# Designing a minibinder for a bacterial orphan protein

The target, an orphan protein from bacteria, has this sequence: MKLSVSNHTSDLYAKYVNVLACGDKPISVGKLHEFTDDLAKSQLLLQDFNWDDWYLNSHLVDRPEYIADASLHECQLLLTAMTRLERFSPGVMDNMRRQGVLIAILERYNNFSMQLAC

The starting design is a 91-residue minibinder: SKNIEKLKKIIKILKELKEELEKGNISLEEVRDEIKQEDIFPQVKGLMKNNPDYKFLFSSKEDKFGISGIDVLEEFIKFLEVLLKNLEAEQ

Structure prediction before any mutation:
């Protein structure tokens, strides 16, 4: 499934790039909820997620540089898995922020939007 | 293996707690107390940190587990069932 260009989708990178940048400051609970809500509104979270699919693709987060070539579905899968893990393991999303995974995904989404607009 | 039997026991306990919570026989706080008494979170964290498919999710001592409601408990059980399935496949 290709990501369509929309005002909600194109605004995510600008809104969150500084919040999700690497650093020691943890993302606040409020900001995390806002981010998760924006992902859902932008249709960047999978509705039919299951943990088998994450298990088969989890290696992508081990090296954030691989995300630069990930498919839209792979990016959606990773984000959905992280939001679900956060429900019972608070801190996963901030750990992925610290490792540069979240910003790499947002950069990848931004590239999809620009490609589709061309 | 010992990890597989440990995880099976954990899943059984959590399913029983979910059933009692659904019936209204215990509170969410009692569920959390039992999870703590059985050391469920440290055991699951250990299993995940030693698994190459999950270890990247946990890079600090601040990583935690928590159950905030029955829907979160259900998601946690589903997650663990898949972890068990994958451990059994690697045996």
């Amino acid at each position: 499934m290709k990501l369509s260009v929309s005002n909600h989708t194109s605004d995510l990178y600008a809104k969150y790039v500084n919040v999700l940048a690497c650093g020691d400051k943890p993302i606040s609970v409020g900001k995390l909820h806002e981010f998760t809500d924006d992902l859902a509104k932008s249709q960047l979270l999978l509705q039919d997620f299951n943990w088998d699919d994450w298990y088969l693709n989890s290696h992508l987060v081990d090296r954030p540089e691989y995300i630069a070539d990930a498919s839209l579905h792979e990016c959606q899968l990773l984000l959905t898995a992280m939001t679900r893990l956060e429900r019972f393991s608070p801190g996963v999303m901030d750990n992925m922020r610290r490792q540069g995974v979240l910003i790499a995904i947002l950069e990848r989404y931004n590239n999809f939007s620009m490609q589709l607009a061309c | 293996s010992k990890n597989i039997e440990k995880l099976k026991k954990i899943i059984k306990i959590l399913k029983e707690l979910k059933e009692e919570l659904e019936k209204g026989n215990i509170s969410l706080e009692e569920v959390r107390d039992e999870i703590k008494q059985e050391d469920i979170f440290p055991q699951v964290k250990g299993l995940m940190k030693n698994n190459p498919d999950y270890k990247f999710l946990f890079s600090s001592k601040e990583d935690k587990f928590g159950i905030s409601g029955i829907d979160v408990l259900e998601e946690f059980i589903k997650f663990l069932e898949v972890l068990l399935k994958n451990l059994e496949a690697e045996q």

The target site is mostly helical, with aromatic and greasy side chains (Trp51, Trp54, Tyr55, Leu85, Phe88, Val92, Met96) among polar ones (Asp52, Arg84, Arg87, Asn95). The binder meets it with a long loop and its fourth helix.

All structures and outcomes here are computed, and none comes from an assay. Each trial changes the current lead, initially the starting design, and is compared with it.

## F58W, F65Y and F76D

Does predicted binding go up, down or stay flat? Down, sharply. In the lead, loop Phe58 grazes target Ser89 and Asn95, while loop Phe65 and helix Phe76 rest against target Phe88. Placing a charge beside that ring is plausibly costly, but the variant has no reliable pose to inspect.

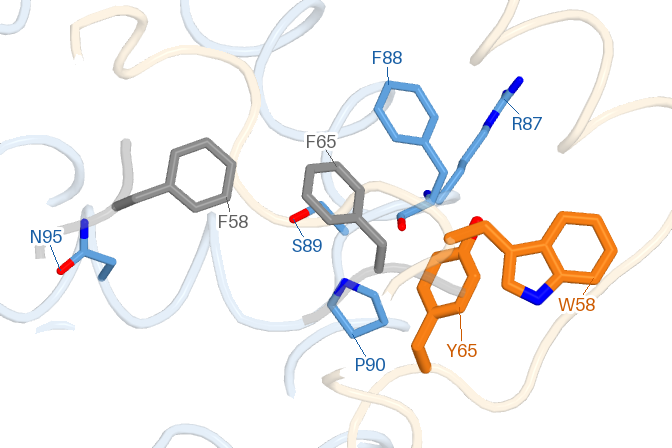
F65Y and F58W overlaid on the earlier pose near target Phe88, Ser89 and Asn95, with old side chains gray, new ones orange and target residues blue. Throughout, dashed lines are the polar contacts of just the one model drawn; the description keeps to bonds found in a majority of the models.

## D53N and L57H

Would these loop changes be a step backward? No, they are a predicted step forward. Asn53 drops a charge but keeps aspartate's hydrogen bond to target Tyr55. His57 retains leucine's contact with target Leu85 and reaches Val92, giving up Trp54, Asn95 and Met96. Binder Phe56 also gains target Leu85 and Val92, so the loop may sit better overall. Both changes enter the current lead, with the credit undivided.

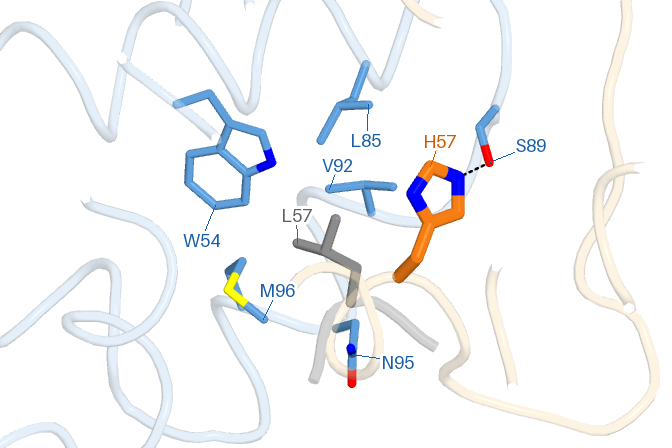
L57H beside target Trp54, Leu85, Val92 and Met96.

## N53Q, S59P and V72A

How would these changes affect engagement? They greatly weaken it in the model, and the pose shifts. The longer Gln53 loses target Tyr55, Pro59 lacks serine's hydrogen bond to target Arg98, and helix Ala72 only brushes target Arg87 and Phe88, where valine packed. Proline may also constrain the loop awkwardly.

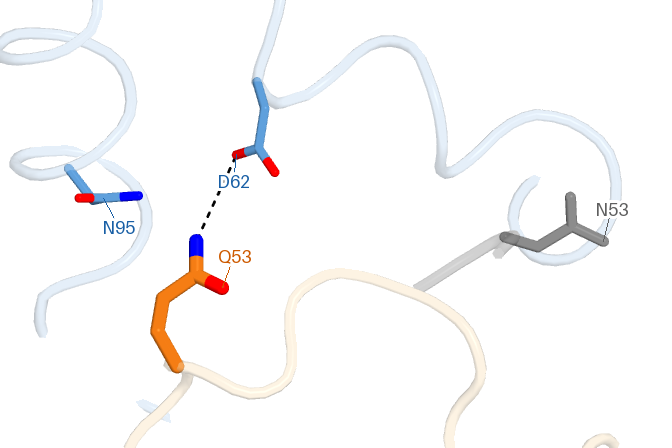
N53Q near target Asp62 and Asn95, with the old binder overlaid on the new pose.

## D71N and F79I

Would you expect this helix pair to help? No, it should hinder engagement severely. Neutral Asn71 loses the salt bridge to target Arg87. Ile79 still touches target Trp51 and Phe88 but misses Leu85, suggesting that a greasy side chain here also needs reach.

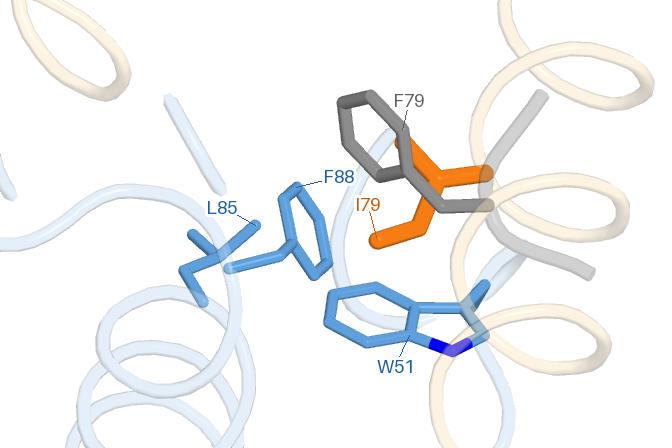
F79I among target Trp51, Leu85 and Phe88.

## F56Q, S59P and N86V

Up, down or flat? Predicted binding falls steeply, and no dependable pose emerges. The lead's loop Phe56 covers target Trp54, Val61, Leu85, Val92 and Met96, while Ser59 bonds to target Arg98 and helix Asn86 leans on target Tyr55. Any of the changes could be responsible, though S59P now features in both this decline and an earlier one.

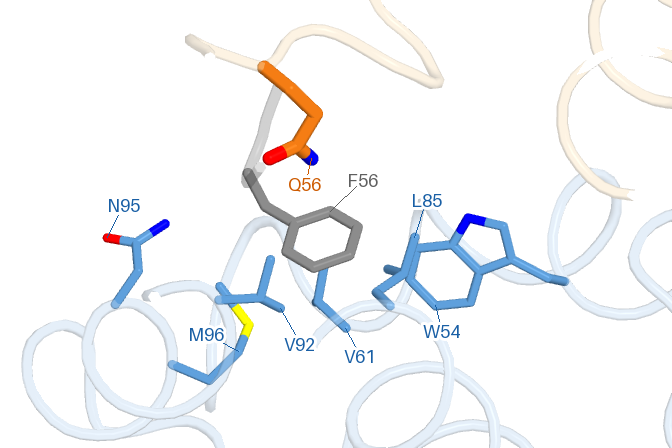
F56Q overlaid on the earlier pose near target Trp54, Val61 and Met96.

## F58L, F65W and V72D

Is this a step backward? Yes, modelled binding worsens greatly. Leu58 makes no lasting contact, and the bulkier Trp65 keeps target Ser89 but loses Phe88. Asp72 also leaves that ring, although it forms a salt bridge with target Arg87. The new charge pair apparently cannot make up for the lost packing.

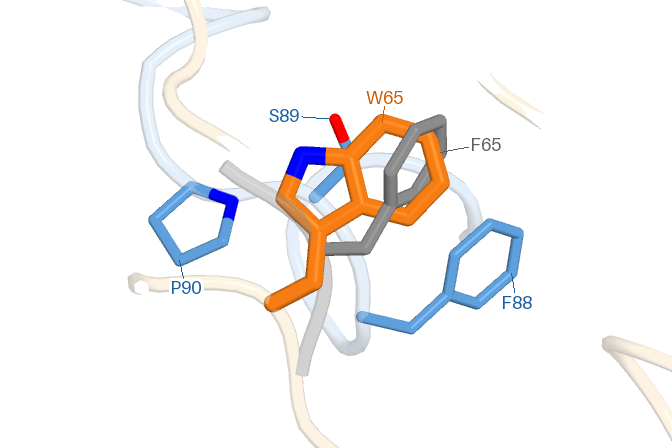
F65W beside target Phe88, Ser89 and Pro90.

## F56Q and F58S

What happens to engagement? It is predicted to weaken drastically, leaving no trustworthy pose. Both loop rings become polar side chains, removing Phe56's broad greasy contact. Phe58 only skims target Asn95 in the lead, so if it matters, it may be by supporting the loop.

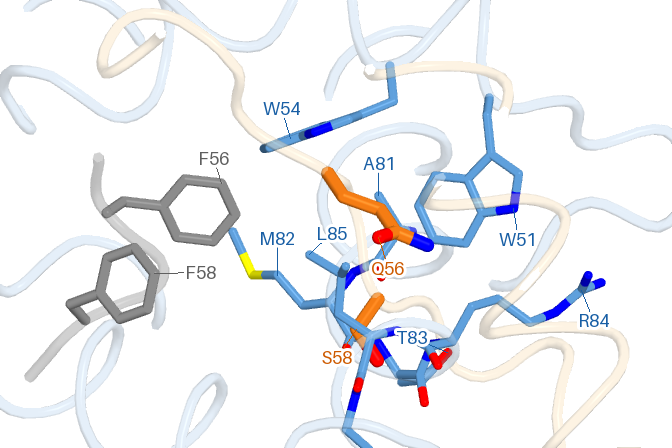
F56Q and F58S overlaid on the earlier pose, with target Trp51, Trp54 and Leu85 among the residues drawn.

## F56W and S59D

Should this pair help? No, predicted engagement seems unaffected. Trp56 covers the same target residues as phenylalanine, so there appears to be room for a larger ring. Asp59 hydrogen-bonds to target Gln99 where serine used Arg98. Neither change is kept.

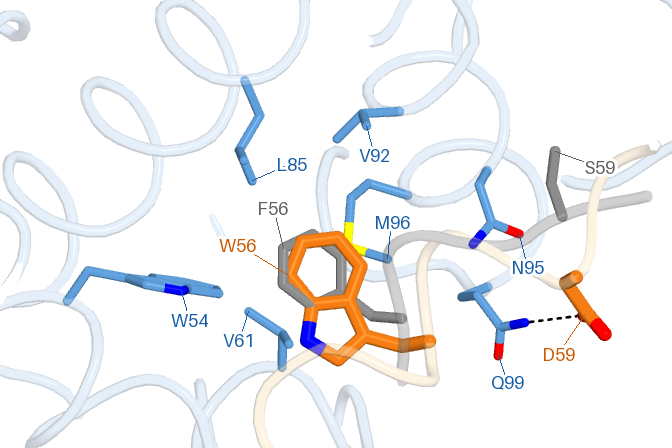
F56W and S59D near target Trp54, Val61, Met96 and Gln99.

## F65S and F76A

Which way does predicted binding move? Down. Small Ser65 gives up target Phe88 and Ser89, though Ala76 still touches Phe88. The pose shifts, and binder Gly66 loses its backbone hydrogen bond to target Phe88. The lost bulk may have held the loop in place.

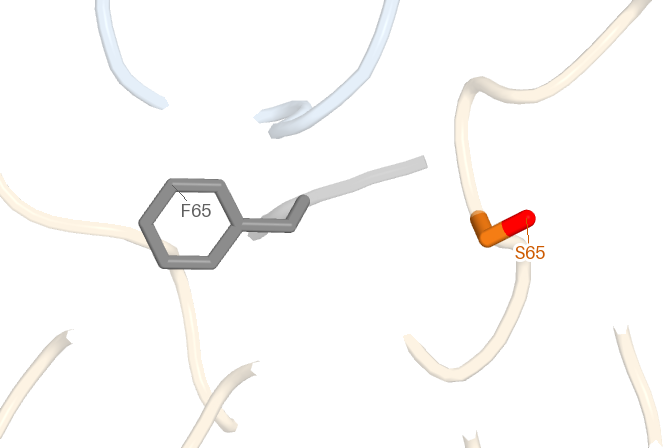
F65S, with the old binder overlaid on the new pose and no target residue close enough to draw.

## K55Y and K78E

Would these set the binder back? Yes, computed binding worsens. Both lysines make only glancing contact. Loop Tyr55 on the binder gains a hydrogen bond to target Asp62, while helix Glu78 stays marginal beside target Trp51. However, binder Phe56 loses its backbone bond to target Asn95 and His57 leaves target Val92, perhaps outweighing the gain.

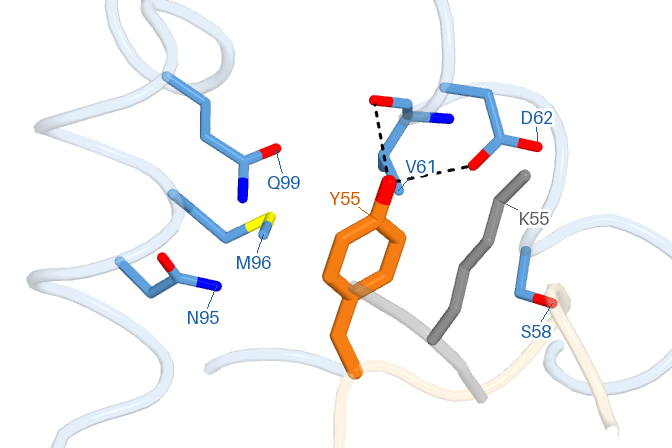
K55Y near target Val61 and Asp62, with the old binder overlaid on the new pose.

## K64M and F76L

How does engagement respond? It is essentially unchanged in the model. Loop Met64 lacks lysine's backbone bond to target Ser89, and binder Asn53 loses target Tyr55, with no evident net cost. Leu76 still packs against target Phe88, so an aromatic ring seems optional here. The current lead stays.

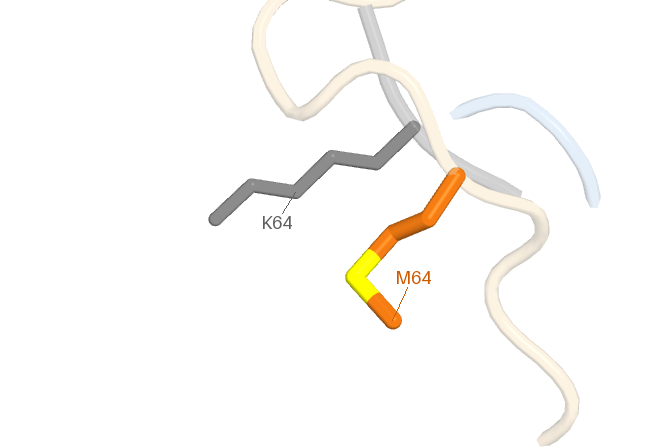
K64M, with no target residue close enough to draw.

## H57F, V72A and N86V

Would you expect these to help? No, they should hinder engagement. Phe57 spreads further than histidine, adding target Trp54, Met82 and Met96, but binder Phe56 loses target Trp54 and Leu85, as though the rings compete. Meanwhile, Ala72 loses target Phe88 and Val86 loses target Tyr55.

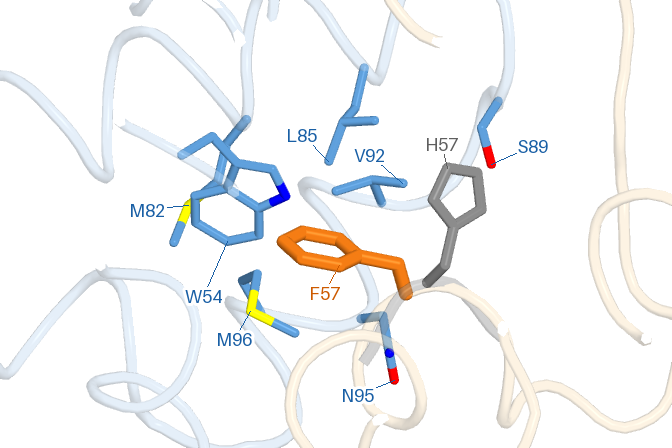
H57F among target Trp54, Met82, Leu85 and Met96.

## F56Q, G66E and E75D

Up, down or flat? Predicted binding goes up. Gln56 keeps only target Val61 from the ring's greasy patch, and its backbone bonds to target Gln99. Binder His57 gains target Val61 and a backbone bond to Asn95. Loop Glu66 preserves the backbone bond to target Phe88 and adds packing on Pro90. The shorter helix Asp75 retains the hydrogen bond to target Trp51 and the salt bridges to Arg84 and Arg87.

All three changes join the current lead. None is isolated, but the ring at position 56 is evidently dispensable in this company, so the earlier F56Q declines may reflect its partner changes.

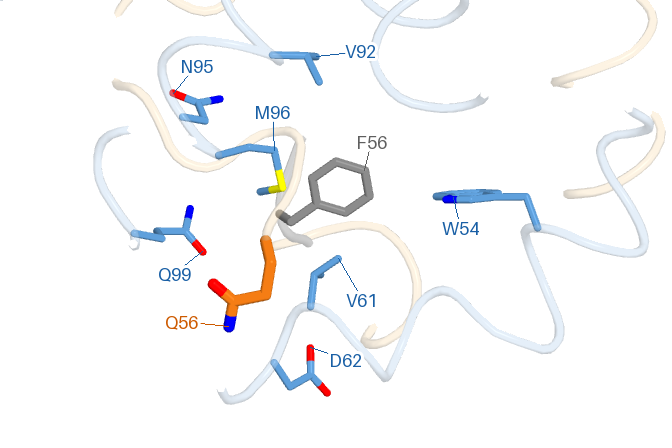
F56Q near target Val61, Asn95 and Gln99.

## S60G, D63P and F79D

Is this a step backward? Yes, a large predicted one, with no credible pose. In the lead, loop Ser60 is peripheral, Asp63 hydrogen-bonds to target Asn95, and Phe79 nestles among target Trp51, Trp54, Leu85 and Phe88. Burying an aspartate there is probably expensive, and glycine and proline could also unsettle the loop.

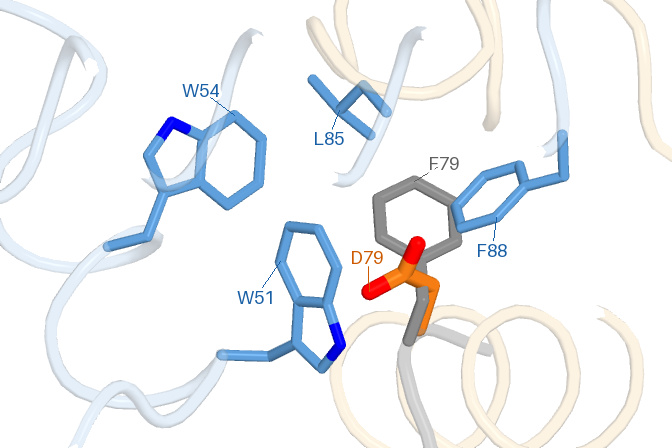
F79D overlaid on the earlier pose among target Trp51, Trp54, Leu85 and Phe88.

## K36L, N53K and V72A

How would these alter engagement? They weaken it in the prediction. Position 36, in the binder's second helix, makes no steady target contact either way. Lys53 keeps a bond to the backbone of target Tyr55 but loses asparagine's bonds to that side chain and to Ser58. Ala72 again falls short of target Phe88.

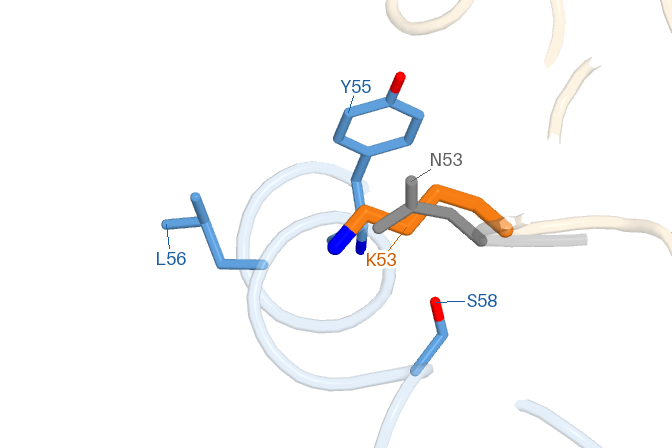
N53K beside target Tyr55 and Ser58.

## V72L, F76I and F79I

Should these helix changes help? No, they are expected to hinder engagement badly, and the pose is uncertain. All three original side chains touch target Phe88. The replacements remain hydrophobic, which suggests that shape matters too, and F79I has accompanied a steep decline before.

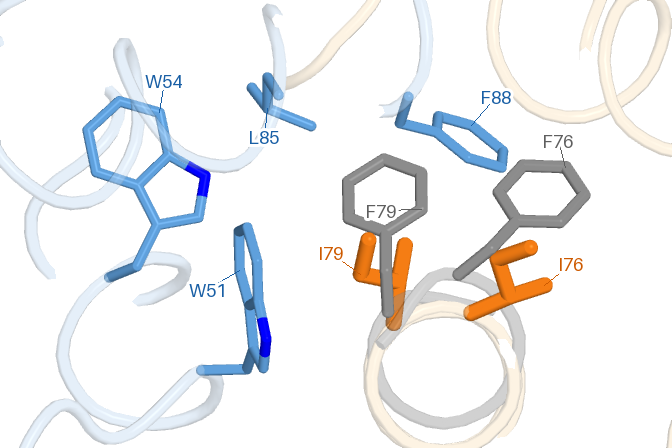
F79I and F76I near target Trp51, Trp54, Leu85 and Phe88.

## D75I, F76Y and K78Y

Where does predicted binding go? Far down, without a convincing pose. Isoleucine cannot supply Asp75's salt bridges to target Arg84 and Arg87 or its hydrogen bond to Trp51, a plausible cause. Tyr76 adds a hydroxyl where the lead packs against target Phe88, and Tyr78 replaces a peripheral lysine; their effects cannot be separated out.

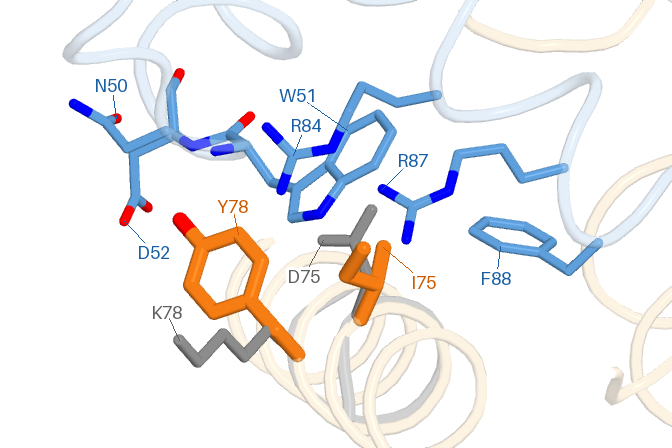
D75I and K78Y overlaid on the earlier pose near target Trp51, Arg84 and Arg87.

## What this target wants from a binder

The best design carries D53N, F56Q, L57H, G66E and E75D: SKNIEKLKKIIKILKELKEELEKGNISLEEVRDEIKQEDIFPQVKGLMKNNPNYKQHFSSKEDKFEISGIDVLEDFIKFLEVLLKNLEAEQ

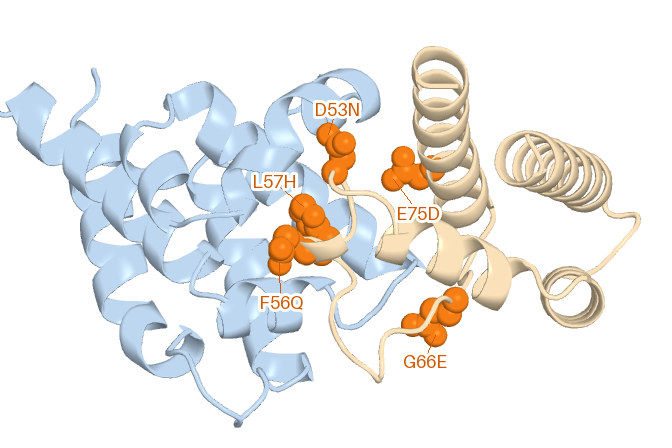
The final complex, with the target pale blue, the binder pale orange and the changed side chains as orange spheres.

Its modelled interface is confident, and its predicted binding is far better than the start's. Because changes came in groups, preferences at single positions remain inferences.

On the binder's helix, the predictions favor Phe79 against target Trp51, Trp54, Leu85 and Phe88, with Val72 and a hydrophobic residue at 76 (phenylalanine or leucine) also against Phe88. They favor acids at 71 and 75 facing the target's arginines, while binder Lys85 pairs with target Asp52.

In the loop, they favor Asn53 bonding to target Tyr55 and Ser58, and His57 lying across the patch around target Leu85, Val92 and Met96. Binder Phe58 packs on target Leu85, Ser89 and Val92 in the final model, and Phe65 and the backbone of Glu66 hold target Phe88. Position 56 can take a ring or, in the right company, glutamine.

The predictions argue against prolines in the loop, charges at 76 or 79, replacing Phe58, Phe65 or Phe79, shrinking Val72, and removing the acids that face the target's arginines.